Q: How does a nanobody hold a surface where oily side chains lie among charged ones? The target is a plasmid stabilization protein from Methanomicrobia.

Target sequence: MQSFHITFKSGVEKDLKKIAREFIPSLLEKAESLAKDPIPRDCVKISGAENYYRVRSGEYRIIYQVLRDEREVVIHYIRHRRVVYRHF

Starting nanobody: EVQLVESGGGLVQPGGSLRLSCAASGRIFRVVWPGWFRQAPGKGRELVASILAPGNKPYYPDSVEGRFTISRDNAKRMVYLQMNSLRAEDTAVYYCAAFFYPSSDRMGLYWGQGTQVTVSS

Modelled complex:
């Protein structure tokens, strides 16, 4: 299976400032795991948005887009579970 | 292509000091979240120091506060970790990590390959 490359939207910079520091390593590790498996068994496809998915890591959700032609996973948001659905 | 290379690890006695260096190379970049992480055997990766955006103080977890100091030299594209009063529990592989921007609306996350720090009698 060919790996995807992972990129982050600039808005994730602001998201990371709001996350408790102890969870940042595991969140980054989860986001990077999508390079080898961009649609893991436990992801959720987001309705109404083409090629958008959500995975969980603890109390946080990672919202991302899979661009198959570019072999790219674009991380759009890393947000607490109670915030995520307001934007997707 | 962007690379981060750590150096300065080694074997040191408890109470000793080490200074880790992280060199960033590659074409034009903007560094965000320059930070140091560590991973001990059988444990998850832990953030041990970071510099946030301009105007923010460096962050350290309680386990290293007062003992570790992060600094950077932008002209040399270097980030440093001064580690003092080292303890056995500081034994780990230490990684530097950074986000680099190749364009205005996307950034990549890059990790060095790690440098081993061993604190032992």
């Amino acid at each position: 299976m060919q790996s995807f490359h992972i990129t982050f939207k600039s808005g994730v910079e602001k998201d990371l400032k709001k996350i408790a520091r102890e969870f940042i390593p595991s969140l980054l590790e989860k986001a990077e795991s999508l390079a080898k498996d961009p649609i893991p068994r436990d992801c959720v496809k987001i309705s109404g948005a083409e090629n958008y998915y959500r995975v969980r890591s603890g109390e946080y959700r990672i919202i991302y887009q899979v661009l198959r032609d570019e072999r790219e996973v674009v991380i759009h948001y890393i947000r607490h579970r109670r915030v995520v659905y307001r934007h997707f | 292509e962007v690379q981060l290379v750590e150096s300065g690890g080694g074997l040191v006695q408890p109470g000793g000091s080490l200074r880790l260096s992280c060199a960033a190379s590659g074409r034009i970049f903007r560094v965000v979240w320059p930070g140091w992480f560590r991973q001990a055997p059988g444990k998850g990766r832990e953030l041990v120091a970071s510099i946030l955006a301009p105007g923010n103080k460096p962050y350290y977890p309680d386990s290293v506060e007062g003992r570790f100091t992060i600094s950077r030299d932008n002209a040399k594209r270097m980030v440093y970790l001064q580690m003092n009063s080292l303890r056995a529990e500081d034994t780990a592989v230490y990684y530097c990590a950074a986000f680099f921007y190749p364009s205005s609306d996307r950034m990549g996350l890059y990790w060095g390959q790690g440098t081993q720090v061993t604190v032992s009698s």

A: It has to cover the nonpolar patches of helix and strand while leaving nearby charges with partners or water. The structures and binding effects here, however plausible, are computed rather than measured. Numbering is sequential along each chain, not by antibody convention. Every edit is to the nanobody, and each mutant is compared with the template, the best design so far.

Q: Is a mutant combining Leu52Tyr, Tyr59His, Tyr101Asp and Leu109Ala worth synthesizing for tighter binding?

A: No, it is predicted to bind far worse. In the template, CDR2's Leu52 and Tyr59 lie against target Arg21. In CDR3, Tyr101 touches target Ser10 and hydrogen-bonds to Glu13, while Leu109 meets target Phe8, Leu28 and Glu32. The mutant has no reliable placement, and no single edit can be blamed.

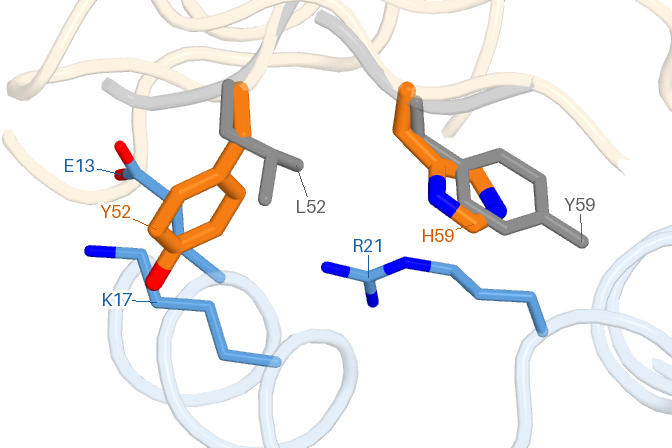
Leu52Tyr and Tyr59His laid onto the template's pose near target Glu13, Lys17 and Arg21, with old side chains gray, new ones orange and target residues blue. Only one of the repeated predictions is pictured each time, with dashes for its possible hydrogen bonds; the discussion ignores those that don't recur across predictions.

Q: Is Tyr101Trp predicted to strengthen or weaken binding?

A: To weaken it. Tryptophan rests against target Glu13 but loses tyrosine's hydrogen bond to it and the contact with target Ser10. The larger ring probably cannot put its donor where the hydroxyl was.

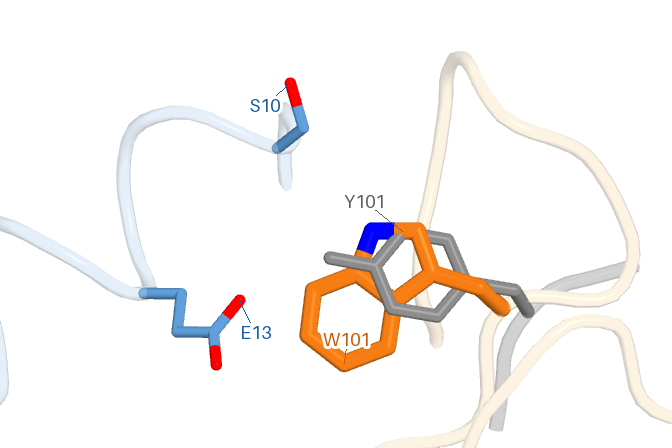
Tyr101Trp with target Ser10 and Glu13.

Q: Is Val32Asn, in CDR1, deleterious?

A: Yes, by prediction. Valine sits against target Glu13, and asparagine hydrogen-bonds to it instead. An amide must shed water to make that bond, which may not repay the lost nonpolar fit.

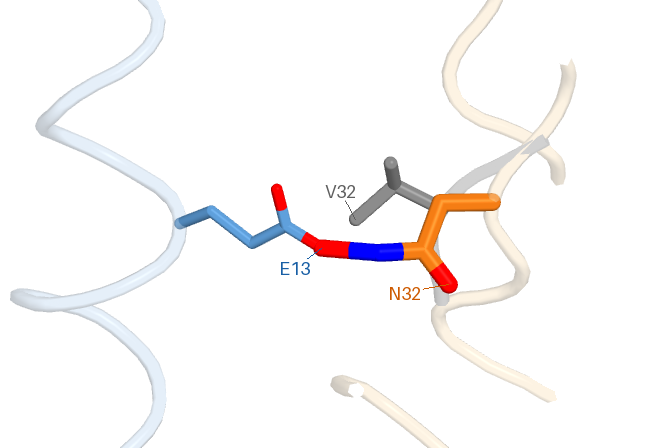
Val32Asn with target Glu13.

Q: Would Arg30Pro be worth making?

A: No, it is expected to bind worse. This CDR1 arginine forms a salt bridge with target Glu13, whereas proline makes no lasting contact. Losing the charge pair is the likely cause, though proline may also constrain the loop.

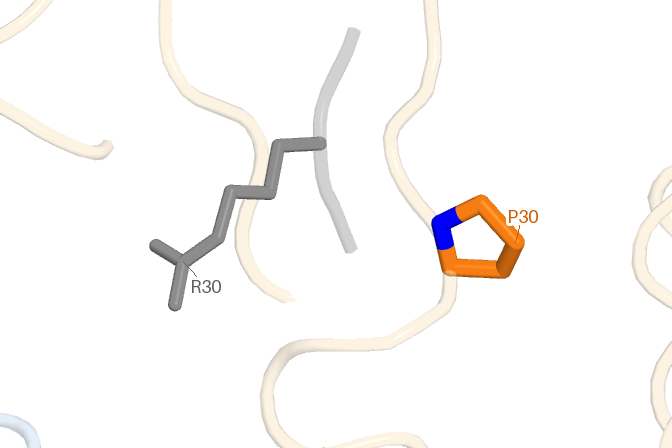
Arg30Pro, with the old binder laid onto the new pose.

Q: Which way does Leu109Trp move predicted binding?

A: Sharply down. Leucine fits among target Phe8, Leu28 and Glu32, but with tryptophan the nanobody cannot be placed with confidence. That space may not accept a broad, rigid ring.

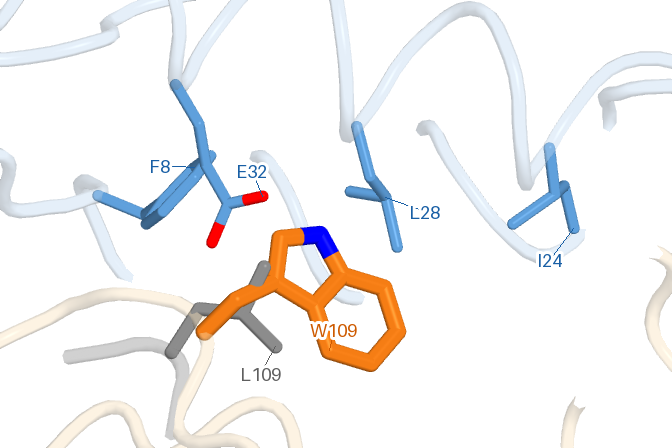
Leu109Trp laid onto the template's pose, with target Phe8, Ile24, Leu28 and Glu32.

Q: Does Asp105Arg harm binding?

A: No, it is predicted to be neutral, and the template stands. The CDR3 aspartate's salt bridge with target Lys9 disappears, but the backbone hydrogen bond to target Ser10 survives. Since even reversing the charge is tolerated, that bridge seems to contribute little.

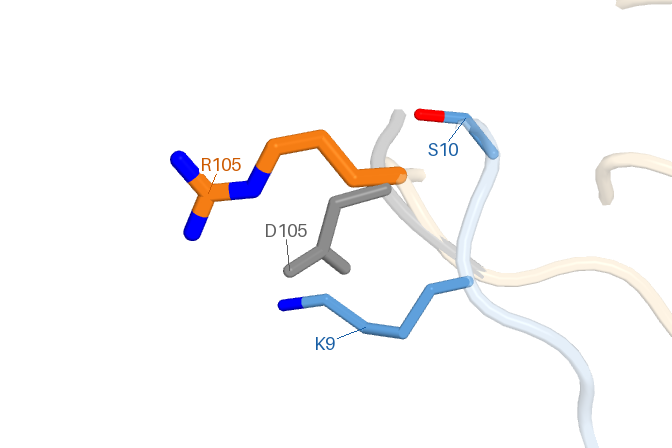
Asp105Arg with target Lys9 and Ser10.

Q: Is Ser103Asn worth synthesizing?

A: Likely yes: predicted binding improves, and this mutant becomes the template. Neither serine nor asparagine at this CDR3 position holds a steady contact with the target, so the contacts do not explain the gain.

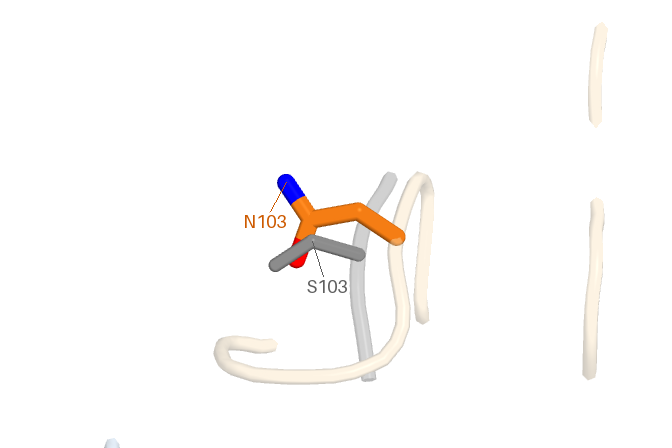
Ser103Asn, with no target residue near enough to draw.

Q: Should Val32His strengthen or weaken binding?

A: It is predicted to weaken it greatly. Histidine touches target Glu13, as valine does, and adds a hydrogen bond. Meanwhile the neighboring Trp33 loses the contacts it has in this template with target Ile24 and Leu28. Both asparagine and histidine gain a bond and fare worse, suggesting that a compact nonpolar side chain suits this spot.

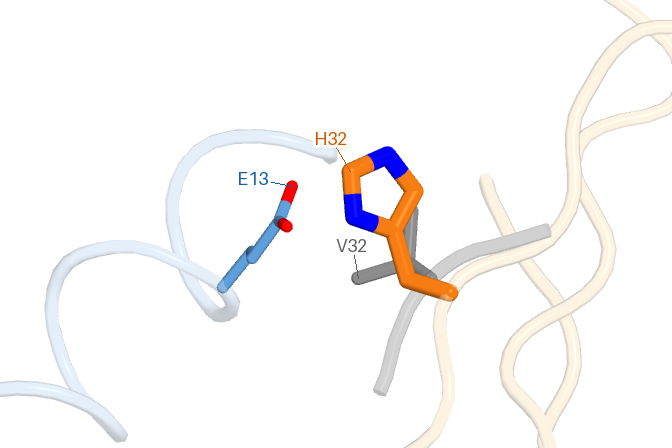
Val32His with target Glu13.

Q: Is Met107Arg, in CDR3, deleterious?

A: Yes, severely so in the prediction. Methionine nestles against target Phe8, Val12 and Glu13, and its backbone hydrogen-bonds to that of Phe8. The mutant finds no dependable binding position. Although a glutamate is nearby, arginine probably forces a charge into a largely nonpolar niche.

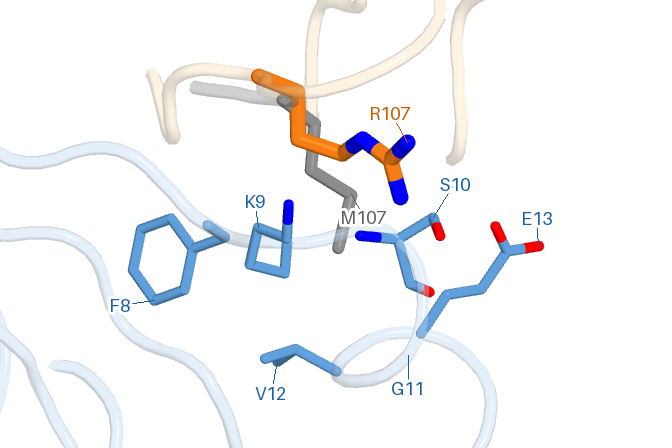
Met107Arg with target Phe8, Lys9, Ser10, Gly11, Val12 and Glu13.

Q: For tighter binding, is Trp33Tyr worth making?

A: No, it probably binds worse, going by the prediction. Tryptophan covers target Ile24 and Leu28. Tyrosine instead lies against target Glu13 and Lys17 and hydrogen-bonds to the Glu13 backbone. Those more polar partners appear to be a poor exchange.

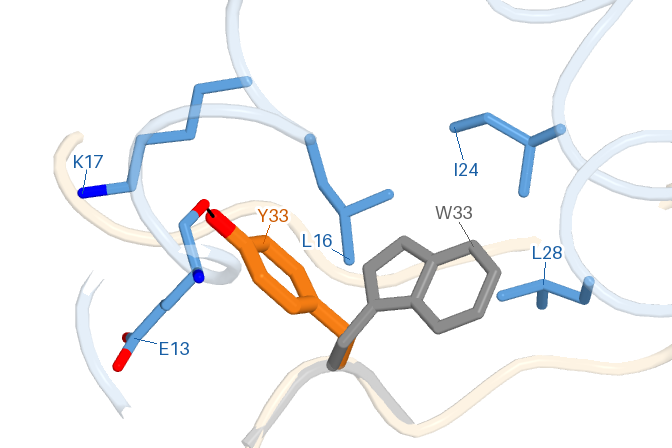
Trp33Tyr with target Glu13, Leu16, Lys17, Ile24 and Leu28.

Q: Does Leu52Met strengthen or weaken binding?

A: Neither; predicted binding stays about the same, and leucine is kept. In this template it touches target Leu16 and Lys17, while methionine retains only Leu16. The nanobody's Trp33 also leaves target Ile24 and Leu28, so losing those contacts is not always costly and may not fully explain the Val32His or Trp33Tyr results.

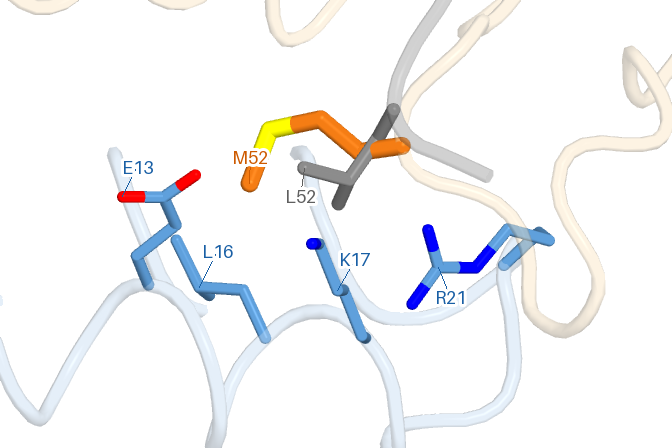
Leu52Met with target Glu13, Leu16, Lys17 and Arg21.

Q: Is Leu109Ile detrimental?

A: Yes, the predicted loss is large. Isoleucine still reaches target Phe8 but gives up Leu28 and Glu32. It has leucine's size and oiliness but branches nearer the backbone, so shape seems to be what matters.

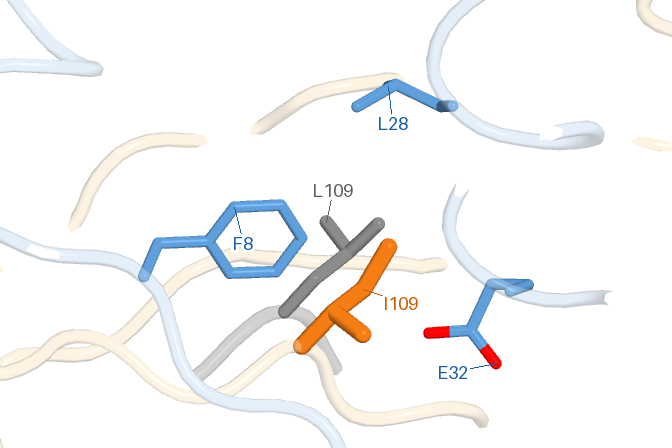
Leu109Ile with target Phe8, Leu28 and Glu32.

Q: Is a mutant with Leu52Tyr, Ala53Gly, Tyr101Asn and Arg106Leu worth synthesizing?

A: No, predicted binding is much worse. In the template, Leu52 meets target Leu16 and Lys17, Ala53 grazes target Arg21, and Tyr101 engages target Ser10 and Glu13. CDR3's Arg106 lies along target Thr7, Glu72 and Val74, hydrogen-bonding to the threonine and forming a salt bridge with the glutamate. The mutant's placement is too uncertain to read contacts from, and the edits' effects cannot be separated.

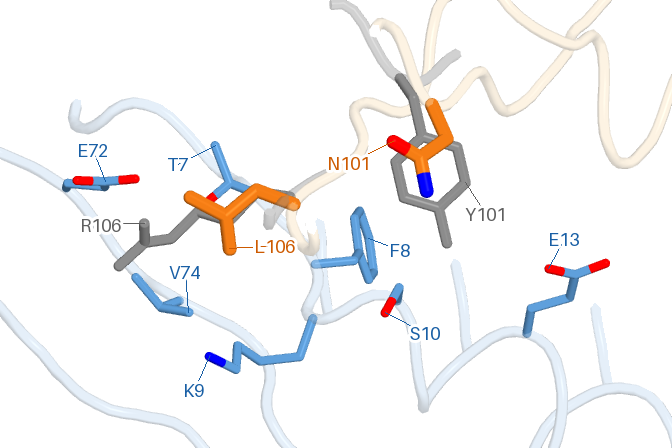
Arg106Leu and Tyr101Asn with target Thr7, Phe8, Lys9, Ser10, Glu13, Glu72 and Val74.

Q: What is predicted for Arg106Phe, stronger or weaker binding?

A: Weaker. Phenylalanine keeps contact with target Val74 and picks up Lys9, but loses the Thr7 hydrogen bond and Glu72 salt bridge. These target strands seem to suit arginine's combination of a hydrocarbon stem and a charged tip.

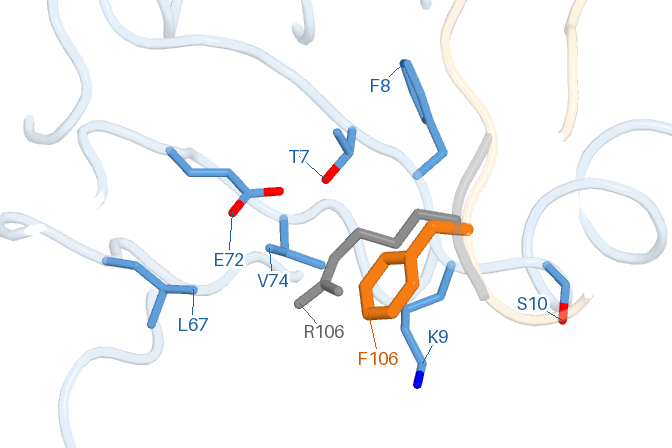
Arg106Phe with target Thr7, Phe8, Lys9, Ser10, Leu67, Glu72 and Val74.

Q: Is Tyr59Trp deleterious?

A: No, it is predicted to be advantageous, and it joins Ser103Asn in the template. Both rings lie against target Arg21, so there is no new partner to explain the gain. The wider indole may offer the arginine more surface or a better cation–π interaction.

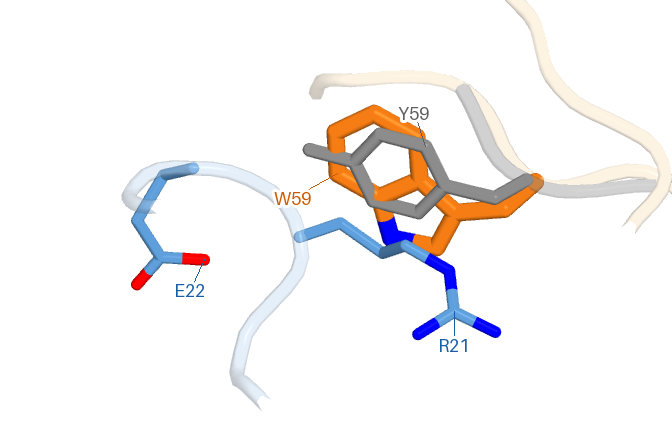
Tyr59Trp with target Arg21 and Glu22.

Q: Does Phe99Glu merit synthesis?

A: No, it is expected to bind far worse. This CDR3 phenylalanine sits against target Phe8, Leu16 and Leu28, and with glutamate no trustworthy complex emerges. A carboxylate among those hydrocarbons would presumably lose its water without gaining a partner.

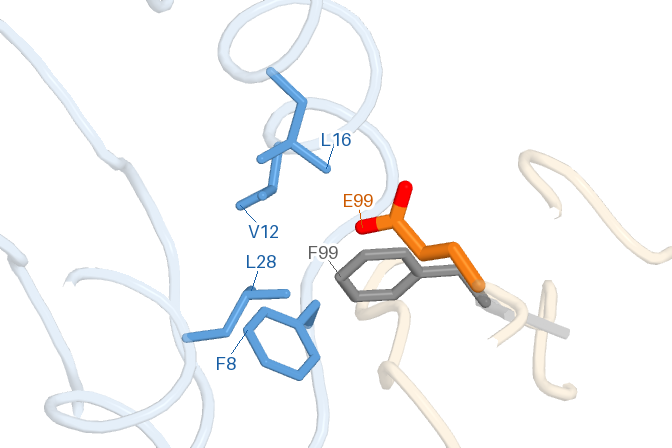
Phe99Glu laid onto the template's pose, with target Phe8, Val12, Leu16 and Leu28.

Q: Is Leu109Met expected to tighten or loosen binding?

A: To loosen it considerably. Methionine holds target Leu28 but loses Phe8 and Glu32. Tryptophan, isoleucine and methionine are all hydrophobic and all fare badly here, which points to a need for leucine's particular shape.

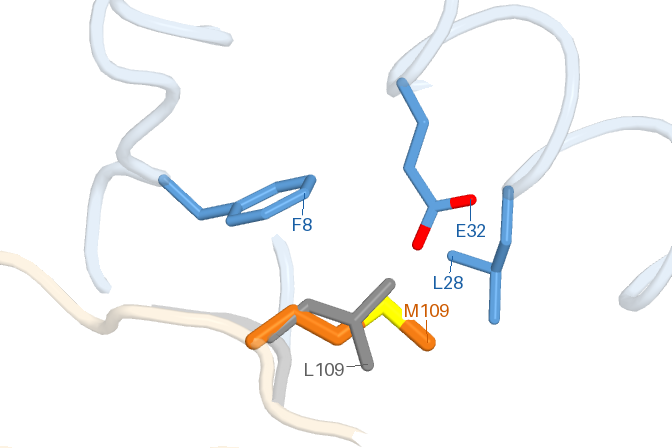
Leu109Met with target Phe8, Leu28 and Glu32.

Q: Are Ala53Val, Gly55Asp, Trp59Tyr and Phe99Leu deleterious together?

A: No, the combination is predicted to help, and it becomes the template. In CDR2, Asp55 forms a salt bridge with target Arg21 where glycine had no steady contact, and the restored Tyr59 touches target Glu22 as well as Arg21. Val53, like the alanine it replaces, has no lasting partner. Leu99 keeps target Phe8 but loses Leu16 and Leu28.

Elsewhere, Trp33 gains target Pro25, while Leu47 leaves target Arg21, Tyr101 leaves target Ser10, and the bridge from Asp105 to target Lys9 breaks. The new salt bridge is a plausible contributor, but no edit is isolated, so none can take the credit.

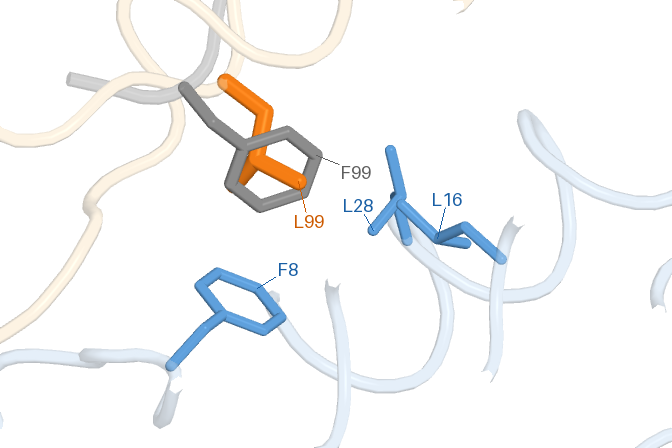
Phe99Leu with target Phe8, Leu16 and Leu28.

Q: Which design is best overall?

A: That last mutant, which has a confidently modelled interface and is predicted to bind far better than the starting nanobody. It carries Ala53Val, Gly55Asp, Phe99Leu and Ser103Asn, with position 59 back at tyrosine.

Final sequence: EVQLVESGGGLVQPGGSLRLSCAASGRIFRVVWPGWFRQAPGKGRELVASILVPDNKPYYPDSVEGRFTISRDNAKRMVYLQMNSLRAEDTAVYYCAALFYPNSDRMGLYWGQGTQVTVSS

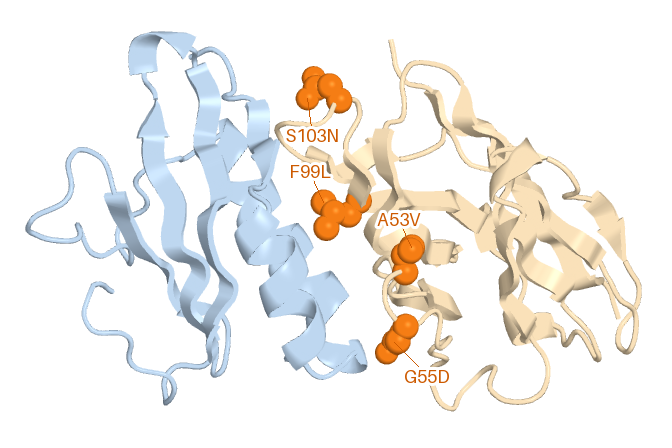
The final complex, with the target pale blue, the nanobody pale orange and side chains that differ from the start as orange spheres.

Q: What does this target want from a binder?

A: The predictions favor well-fitted nonpolar side chains over the patch around target Phe8 and Leu28: leucine specifically at nanobody position 109, methionine at 107 with its backbone bonded to the target strand, and a hydrophobic residue at 99. Trp33 extends that cover to target Ile24 and Pro25, and the framework's Phe37 and Leu47 also meet that proline.

Around the patch, they favor matched polar partners. Target Glu13 takes a salt bridge from Arg30 and a hydrogen bond from Tyr101, with compact Val32 alongside. Arg106 pairs with target Glu72, and the framework's Trp111 hydrogen-bonds to target Glu32. Target Arg21 suits an aromatic ring at 59 and, less certainly, an aspartate at 55. Asn103 is favored without any steady contact, while 52 tolerates methionine and 105 a reversed charge.

They disfavor charges at 99 or 107, reshaping 109, removing the arginines at 30 or 106, swapping the rings at 33 or 101, and putting a polar side chain at 32 for the sake of another hydrogen bond.